Side-chain replacements in an antibody Fv modelled against a DUF6194 domain-containing protein

The starting design is an antibody Fv that sits against its target, a DUF6194 domain-containing protein, mainly through two light-chain loops, CDR-L1 and CDR-L3, and the heavy-chain loop CDR-H2. All structures and changes in binding described here are computed predictions, and none has been measured.

Target sequence: MTIAEIITMLQELDGTLVWRPGPGDGSPEIAWGDVFCYYAPDQVVPATGQPFATIVVKDYPGDDRSRLDRPDTFRVNVAAGRQEFIDRLGRQPRDAEPPGTDPSRSDTVMAHPVYGELGWLAVVNPGRRTEADVRALIRKAHSSARNRWQRRTVPRH

Starting design: VH: EVQLVQSGAEVKKPGESLKISCKGSGYTFTDYSVGWVRQMPGKGLEWMGMIYAQVDRKYYSEKFKVQVTISADKSISTAYLQWSSLKASDTAMYYCARSSDGQTGELDYWGQGTLVTVSS VL: DIVMTQTPLSLSVTPGQPASISCRSSQSLLNLFGQLALHWYLQKPGQSPQLLIYEASKRASGVPDRFSGSGSGTDFTLKISRVEAEDVGVYYCMQFFDDPATFGQGTKVEIK

Co-folded model of the target and the binder:
């Protein structure tokens, strides 16, 4: 899968905001060139709260084990949730990472190197093995984000 | 200079309604969220919720979402915190604070606080 | 909700001596932009809270350089290199990595 194909899929999901940080929008410069996808039907980047999917093309301080500074390398990150994490990886999100885990491995559904304990999954350079998984994970994460937005932003009174 | 000015202290009885205000000045009100923080007598700080007035987007802590209503009138740069039926346990200091426009949401400017006293 | 645990809850300091306050979060506060969503506030007696440190280590405008913050992931520290009488009050850490924002219990700093 290409970054453009993933962005197109994200843009077709109901109520999504696909944010591509750039100069003049208040974002930190290190985020420029990356993609952050939110459930935000008002089309405003949330001041707080998490995107449900991101595409990153470079290493970040504290998040460099996927070695994204390699040519033509990106990582799709998805807020999969605890149950989907367990179904995909056969362990709890807060369980210790297996010895010898290589977060830089391509085309493999893996725990997010930083957010895995929160139920995030990641795929470096999705290909034939993971394309269907990435699509399914994104749709599930979108549905969960929509449900959370509805609970969080609607007053009960 | 950035300022948040809150409405004055309130003395109320249980069951009464109340709406307190927080007026922002010295900045573009609709570019920032306004949060509400409770401090019960002798206790710490509790985040209650916030509002982004530009699109009327509201967030509530689960603890407070059935107890209060957060609103704003962007035409007068004012946020509100409102109770339909006060309880004695609502006696507290209530602060409004501006959340920064960055990605980490720090509360960079605070109102002076509104003391709400609820007693029979 | 993210639980923030401060230690100590009370601290009595001789003027001119250093002070250190710890804050621990129940999960990583490193956001998707590589920023630490951990902030420190001081509430002086009879006053509103004021921002001291944002993003774990950045001093807010007008905050003296004797205040410093550090930390990573889940463990954070506020240091005062030389405590002065005006530093008396309650110090709070706060996360806003995700809603709801949550505060630590507070650390009361007194001069002995």
């Amino acid at each position: 899968m290409t970054i453009a194909e993933i962005i197109t899929m994200l843009q077709e999901l109901d109520g999504t905001l696909v944010w591509r940080p750039g100069p003049g929008d208040g974002s930190p410069e290190i985020a420029w060139g990356d993609v952050f996808c939110y459930y935000a039907p008002d089309q405003v980047v949330p001041a707080t709260g998490q995107p449900f999917a991101t595409i990153v093309v470079k290493d970040y301080p504290g998040d460099d084990r996927s070695r994204l500074d390699r040519p033509d390398t990106f990582r799709v990150n998805v807020a999969a949730g605890r149950q989907e994490f367990i179904d995909r990886l056969g362990r709890q999100p807060r369980d210790a990472e297996p010895p010898g885990t290589d977060p830089s491995r391509s085309d493999t559904v893996m725990a997010h190197p930083v957010y895995g304990e929160l139920g995030w999954l990641a795929v470096v350079n999705p290909g034939r093995r993971t394309e269907a998984d990435v699509r399914a994970l994104i749709r599930k994460a979108h549905s969960s984000a929509r449900n959370r937005w509805q609970r969080r932003t609607v007053p009960r009174h | 200079e950035v300022q948040l000015v809150q409405s004055g202290a309130e003395v109320k009885k249980p069951g009464e309604s109340l709406k307190i205000s927080c007026k922002g000045s010295g900045y573009t009100f609709t570019d920032y969220s306004v949060g509400w923080v409770r401090q019960m007598p002798g206790k710490g700080l509790e985040w209650m919720g916030m509002i982004y007035a530009q699109v009327d987007r509201k967030y509530y802590s689960e603890k407070f979402k059935v107890q209060v209503t957060i609103s704003a009138d962007k035409s007068i740069s004012t946020a509100y915190l409102q109770w339909s039926s006060l309880k004695a346990s609502d006696t507290a200091m209530y602060y409004c604070a501006r959340s920064s426009d960055g990605q980490t949401g720090e509360l960079d400017y605070w109102g002076q606080g509104t003391l709400v006293t609820v007693s029979s | 909700d993210i639980v923030m645990t401060q230690t100590p809850l009370s601290l009595s300091v001789t003027p001119g001596q250093p002070a250190s306050i710890s804050c621990r979060s129940s999960q990583s506060l490193l956001n998707l932009f590589g920023q630490l969503a951990l902030h420190w506030y001081l509430q002086k007696p009879g006053q509103s809270p004021q921002l001291l440190i944002y993003e774990a280590s950045k001093r807010a405008s007008g905050v003296p350089d004797r205040f410093s913050g550090s930390g990573s992931g889940t463990d954070f520290t506020l240091k005062i290199s030389r405590v002065e009488a005006e530093d008396v009050g309650v110090y709070y850490c706060m996360q806003f990595f995700d809603d709801p924002a949550t505060f630590g219990q507070g650390t009361k700093v007194e001069i002995k």

Binder residues carry the prefix H: or L: for the heavy or light chain, and residues without a prefix belong to the target. Numbering runs sequentially along each chain and follows no antibody convention.

In CDR-L1, L:Leu32 and L:Phe33 rest on a largely hydrophobic surface that includes Trp19, Phe36, Tyr115 and Trp120. CDR-L3 lies along Thr48 and Gln50, with L:Asp99 forming a salt bridge to Arg152. CDR-H2 covers Val44 and pairs H:Arg57 with Asp42, while nearby framework residues meet the target's C-terminal tail. Each mutant is made from, and compared with, the best design so far, called the template.

The first mutant, L:F97H, alters a CDR-L3 phenylalanine that lies against Gln50, Tyr115 and Leu118 and hydrogen-bonds to Gln50 through its backbone. Relative to the template, the replacement is predicted to strongly disfavor complex formation. The mutant cannot be placed reliably on the target, so its contacts are unknown. Histidine is smaller and more polar than phenylalanine and may cover this partly nonpolar surface poorly.

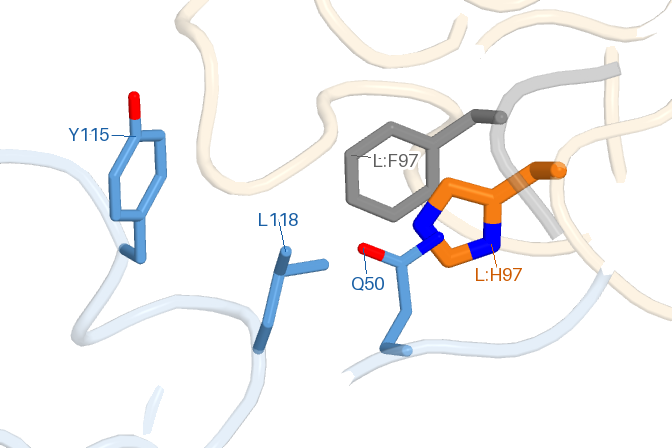
The L:F97H site with Gln50, Tyr115 and Leu118, showing the old side chain in gray, the new one in orange and target residues in blue. Each close-up shows one of several predicted models, with close polar atoms joined by dashes; the description keeps to bonds found in a majority of the models.

In L:L30H/D98N, the CDR-L1 leucine being replaced touches Gly62 and makes a backbone hydrogen bond to Tyr115, while the CDR-L3 aspartate only grazes Gly49, Gln50 and Arg152. By the model's reckoning, this variant is a much weaker binder than the template. Again no dependable arrangement of the complex emerges. The loss of a nonpolar side chain or of a negative charge near Arg152 could be responsible, but the two effects cannot be separated.

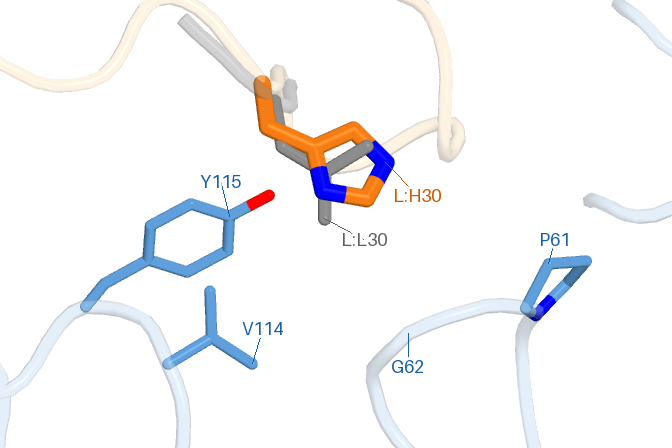
The L:L30H replacement beside Pro61, Gly62, Val114 and Tyr115.

L:F97W returns to the phenylalanine that covers Gln50, Tyr115 and Leu118. When it comes to this replacement, predicted binding gets better, and the mutant becomes the template. L:Trp97 keeps the backbone hydrogen bond and the packing with Gln50 and Leu118, though not with Tyr115. Elsewhere, H:Tyr59 and the backbone of L:Asp99 engage Thr48, and L:Leu32 reaches Gln50. Read alongside the histidine mutant, this suggests that a large, mostly nonpolar ring helps seat the binder on this target loop.

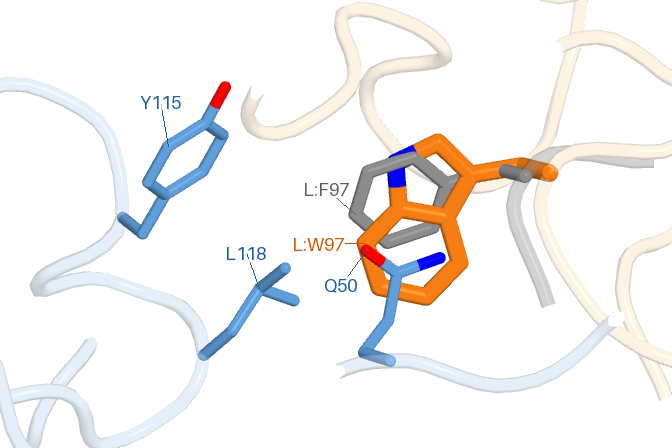
The L:F97W replacement with Gln50, Tyr115 and Leu118.

L:F33L changes the CDR-L1 residue lodged among Trp19, Pro28, Ala31 and Phe36. With leucine here, the modelled hold on the target tightens, and the replacement is carried forward. L:Leu33 meets the same residues, and in the heavy chain H:Arg57 gains packing against Val44 and H:Tyr60 against Pro155. Leucine preserves the hydrophobic character of the position, and its smaller, branched shape may fit the patch more comfortably than a flat ring.

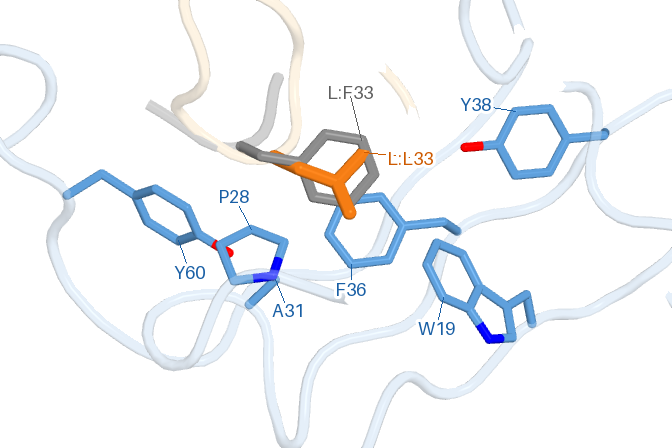
The L:F33L replacement among Trp19, Pro28, Ala31 and Phe36.

The mutant H:D101K/L:G34D reverses the charge of a CDR-H3 aspartate that has no persistent target contact and adds a side chain to a CDR-L1 glycine that brushes Tyr60. When both are put into the binder, computed affinity rises, and the pair joins the template. L:Asp34 now rests against Tyr60, whereas H:Lys101 still finds no regular partner. The added packing is the visible explanation, but an indirect or electrostatic contribution from the lysine cannot be excluded.

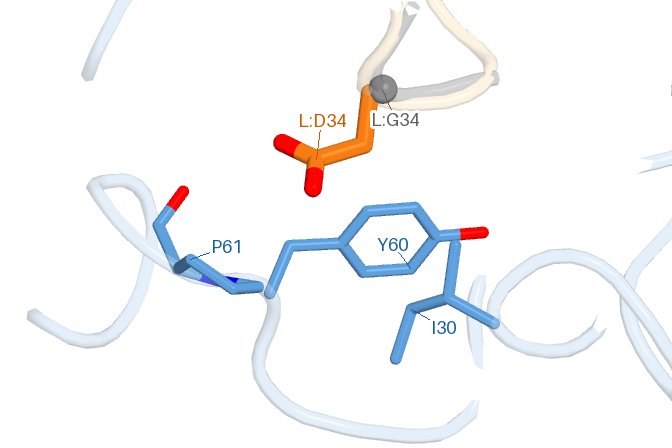
The L:G34D replacement near Ile30, Tyr60 and Pro61.

H:Y52R/Y59K puts positive charges in place of two CDR-H2 tyrosines, which contact Val44 and Thr153 respectively. In this event, affinity is expected to stay roughly where it is, and the template is retained. H:Arg52 only skims Val44 and Val45, H:Lys59 still lies on Thr153, and a backbone hydrogen bond that L:Phe96 makes to Thr48 in the template disappears. Neither ring appears indispensable, although opposing effects of the two replacements could be cancelling.

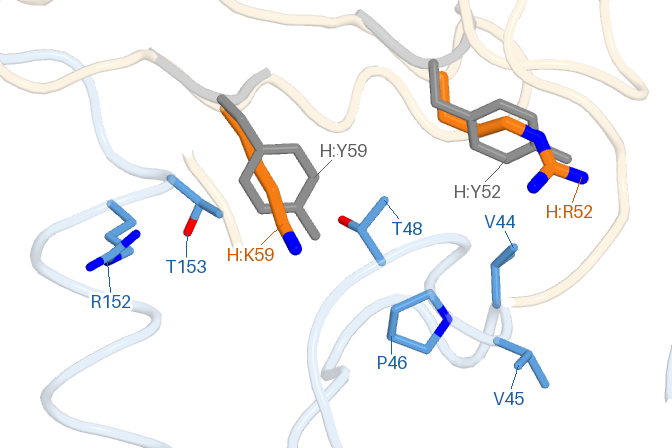
The H:Y52R/Y59K replacements with Val44, Val45, Arg152 and Thr153.

L:Q27V shortens a CDR-L1 glutamine that leans on Leu118. Relative to the template, it seems in the model to disfavor complex formation, and it is not kept. L:Val27 makes only glancing contact with Arg94 and Leu118. Valine is the more hydrophobic residue, but it probably lacks the reach to pack against the target's leucine.

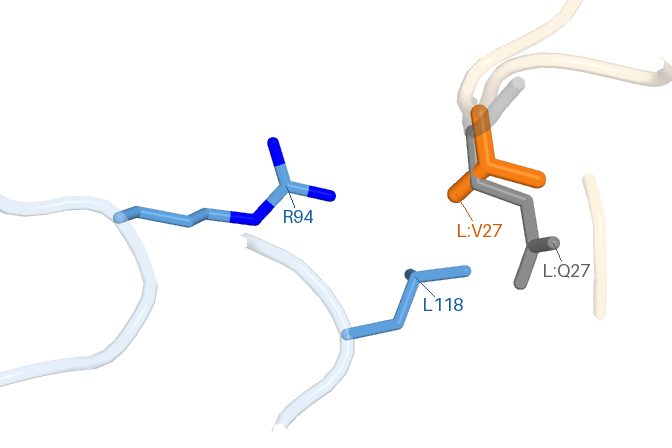
The L:Q27V replacement with Arg94 and Leu118.

Further along the same loop, L:Q35W replaces a glutamine that sits against Pro28. The model reckons this variant a far weaker binder than the template. It yields no trustworthy bound structure, so contacts cannot explain the result. One possibility is that a rigid indole does not fit where the slender, flexible glutamine does.

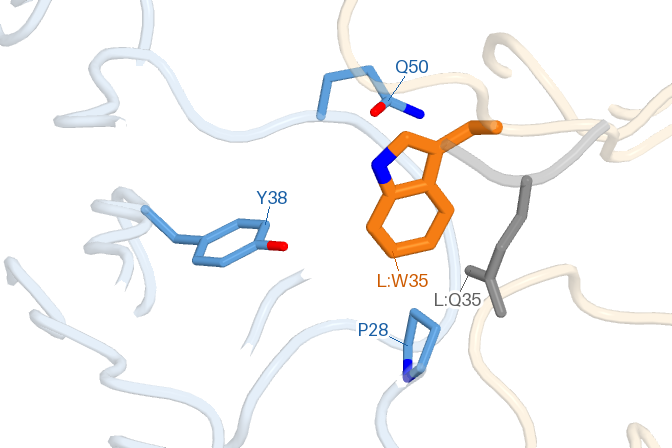
The L:Q35W mutant overlaid on the template's pose, with Pro28, Tyr38 and Gln50.

L:L32M concerns the leucine surrounded by Gln50, Pro51, Tyr115 and Trp120, whose backbone hydrogen-bonds to Gln50. Here predicted binding stays about where it was, and leucine remains in the template. Methionine preserves these interactions and extends to Phe36, while the neighboring L:Leu33 loses touch with Ala31. The site seems to accept either aliphatic side chain, with the gain and loss perhaps offsetting each other.

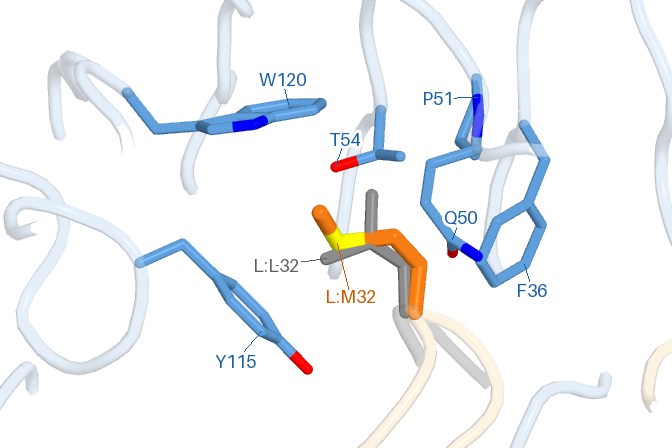
The L:L32M replacement among Phe36, Gln50, Pro51, Tyr115 and Trp120.

H:G105K places a long, charged side chain on a CDR-H3 glycine that is only just in contact with Ala47. With this replacement, the computed hold on the target loosens greatly, so glycine stays. H:Lys105 and H:Tyr59 both pack against Ala47, and L:Asp99 gains packing and a hydrogen bond with Thr48. However, the backbone hydrogen bonds from L:Leu32 to Gln50, L:Phe96 to Thr48 and L:Trp97 to Gly49 are all lost. The lysine plausibly shifts this target loop out of register with the light chain, a cost the new contacts do not repay.

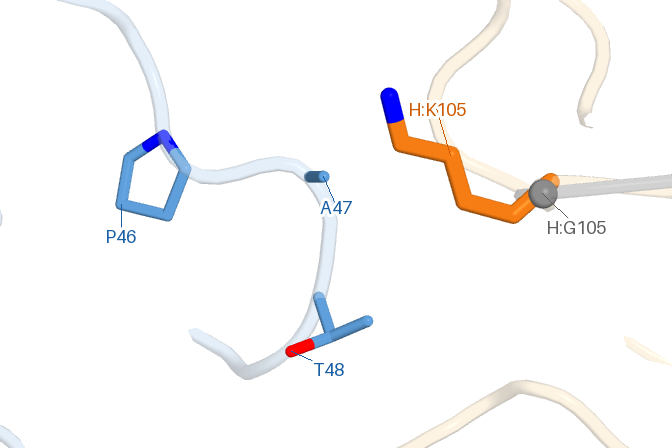
The H:G105K replacement beside Pro46, Ala47 and Thr48.

L:F96S acts on the CDR-L3 phenylalanine that both packs against Thr48 and bonds to it through the backbone. When serine is put here, predicted affinity falls, and the mutant is set aside. L:Ser96 has only marginal contact with Ala47, Thr48 and Gly49. A small polar side chain presumably leaves bare the surface that the ring covered.

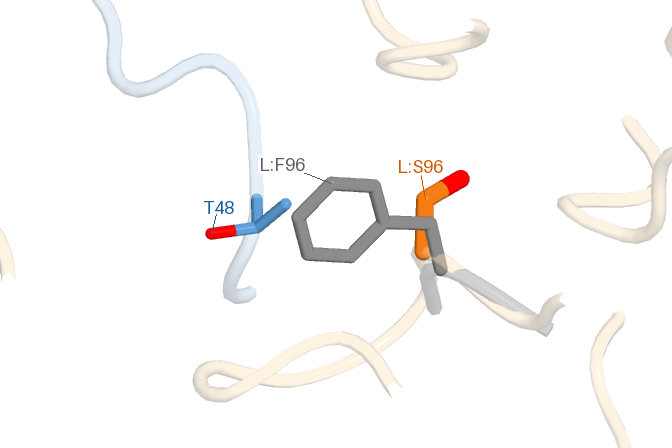
The L:F96S replacement next to Thr48.

H:Y52W enlarges the CDR-H2 aromatic residue that rests on Val44. In the event of this replacement, affinity is expected to decrease sharply, and the template stands. Tryptophan still contacts Val44, but H:Val55 no longer does, and the backbone hydrogen bonds from L:Phe96 to Thr48 and L:Trp97 to Gly49 vanish. The broad, rigid ring may wedge the partners apart in a way that the flexible arginine tried earlier does not.

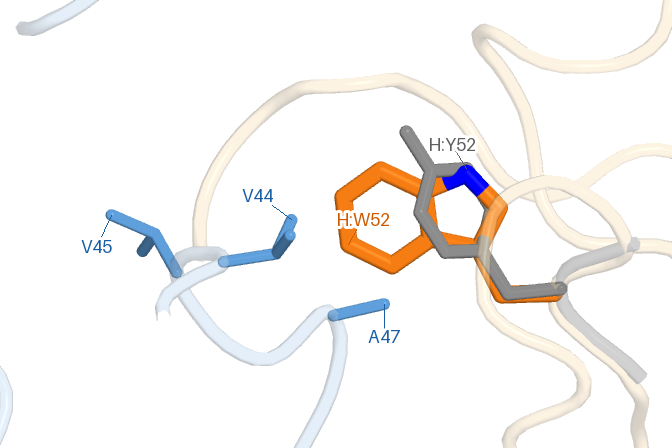
The H:Y52W replacement with Val44, Val45 and Ala47.

H:Y52L/S99L changes the same tyrosine on Val44, together with a CDR-H3 serine that has no lasting target contact. Relative to the template, the pair is predicted to favor complex formation, and both are adopted. H:Leu52 maintains the Val44 contact, H:Leu99 lightly touches Ala47 and Thr48, and L:Asp34 now also reaches Pro61. A more compact residue at H:52 may let the partners settle together, though neither replacement is tested alone. The bond from L:Phe96 to Thr48 is lost here too, so its loss alone is unlikely to explain the earlier declines.

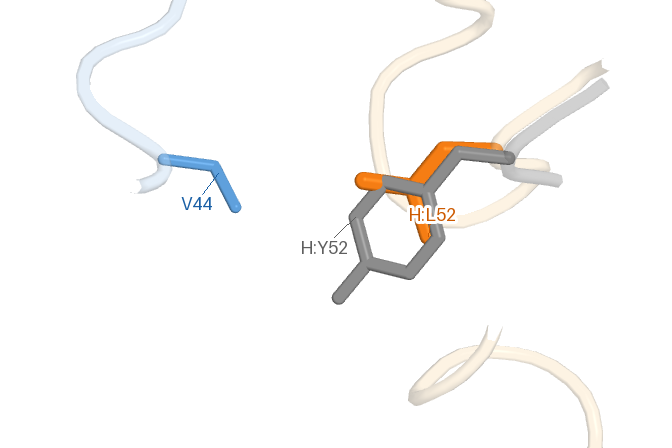
The H:Y52L replacement next to Val44.

L:W97E substitutes an acid for the tryptophan that lies on Gln50 and Leu118 and whose backbone bonds to Gly49 and Gln50. By the model's estimate, this variant is a much weaker binder than the template, and no reliable docked position is found for it. As with histidine, a smaller and more polar side chain seems unable to stand in for the broad aromatic surface, and burying a charge would add a further cost.

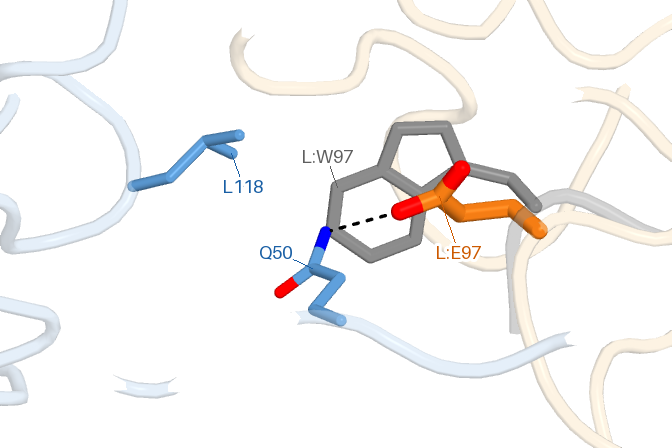
The L:W97E replacement with Gln50 and Leu118.

L:Q27V is then made in the current template, where the glutamine still contacts Leu118. In this background, modelled binding again gets worse, and glutamine is retained. The valine now holds no consistent contact with the target, which supports the inference that side-chain length matters here.

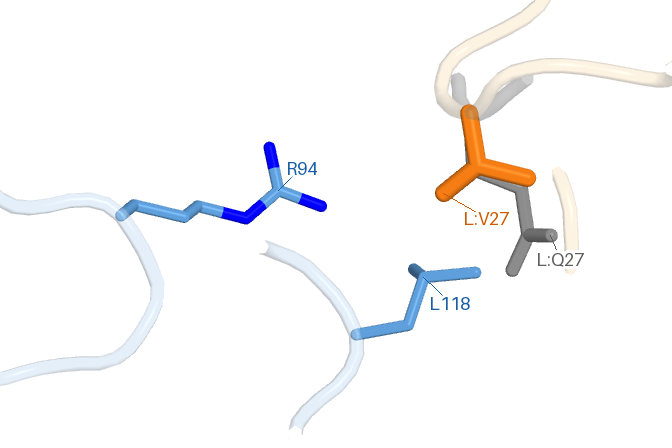
The L:Q27V replacement in the current template, with Arg94 and Leu118.

L:L30T/L33R alters two CDR-L1 leucines, the first bonded through its backbone to Tyr115 and the second set among Trp19, Pro28, Ala31 and Phe36. With these replacements, the predicted hold on the target loosens, and neither is kept. L:Thr30 preserves the backbone bond, and L:Arg33 keeps the packing while adding a hydrogen bond to Tyr38, but H:Leu52 parts from Val44. The new bond may not offset the cost of placing a charge in hydrophobic surroundings, although the threonine could also contribute.

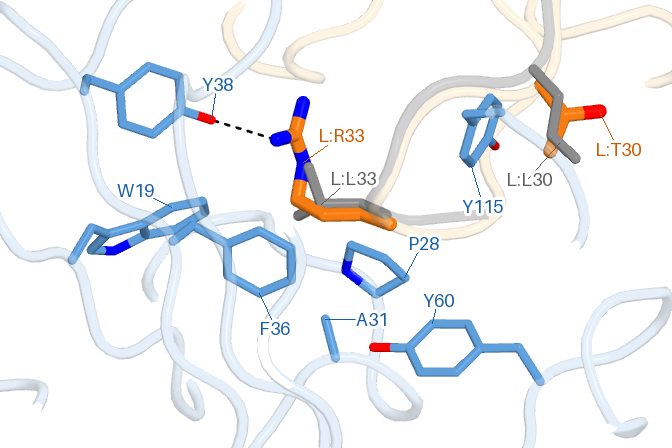
The L:L30T/L33R replacements with Trp19, Pro28, Ala31, Phe36, Tyr38 and Tyr115.

The best design of the series therefore carries H:Y52L/S99L/D101K and L:F33L/G34D/F97W. It is predicted to bind far better than the starting design, and its interface is modelled with confidence.

Final design: VH: EVQLVQSGAEVKKPGESLKISCKGSGYTFTDYSVGWVRQMPGKGLEWMGMILAQVDRKYYSEKFKVQVTISADKSISTAYLQWSSLKASDTAMYYCARLSKGQTGELDYWGQGTLVTVSS VL: DIVMTQTPLSLSVTPGQPASISCRSSQSLLNLLDQLALHWYLQKPGQSPQLLIYEASKRASGVPDRFSGSGSGTDFTLKISRVEAEDVGVYYCMQFWDDPATFGQGTKVEIK

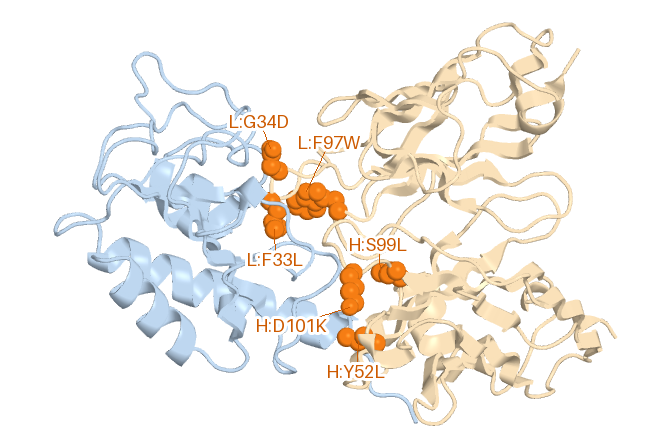
The whole final complex, with the target in pale blue, the binder in pale orange and the side chains that differ from the start as orange spheres.

The predictions favor a binder that covers the target's hydrophobic patch with CDR-L1 and holds the loop from Thr48 to Gln50 with CDR-L3. In CDR-L1, this means leucine or methionine at L:32, leucine in preference to phenylalanine at L:33, and glutamine at L:27 and L:35 to reach Leu118 and Pro28. In CDR-L3, it means phenylalanine at L:96 and a large aromatic residue at L:97, where tryptophan is the best of those tried. Leucine at H:52 against Val44 and aspartate at L:34 against Tyr60 and Pro61 are also favored, but only as tested with their respective partners, H:Leu99 and H:Lys101. Salt bridges from H:Arg57 to Asp42, L:Asp98 to Arg148 and L:Asp99 to Arg152 accompany this packing in the final model, though none is probed in isolation.

The predictions disfavor small or polar residues at L:96 and L:97, a short side chain at L:27, tryptophan at L:35 or H:52, lysine in place of H:Gly105 and, less certainly, arginine at L:33. Added bulk appears especially costly when it disturbs the backbone hydrogen bonds to Gly49 and Gln50, even where the new side chain makes contacts of its own.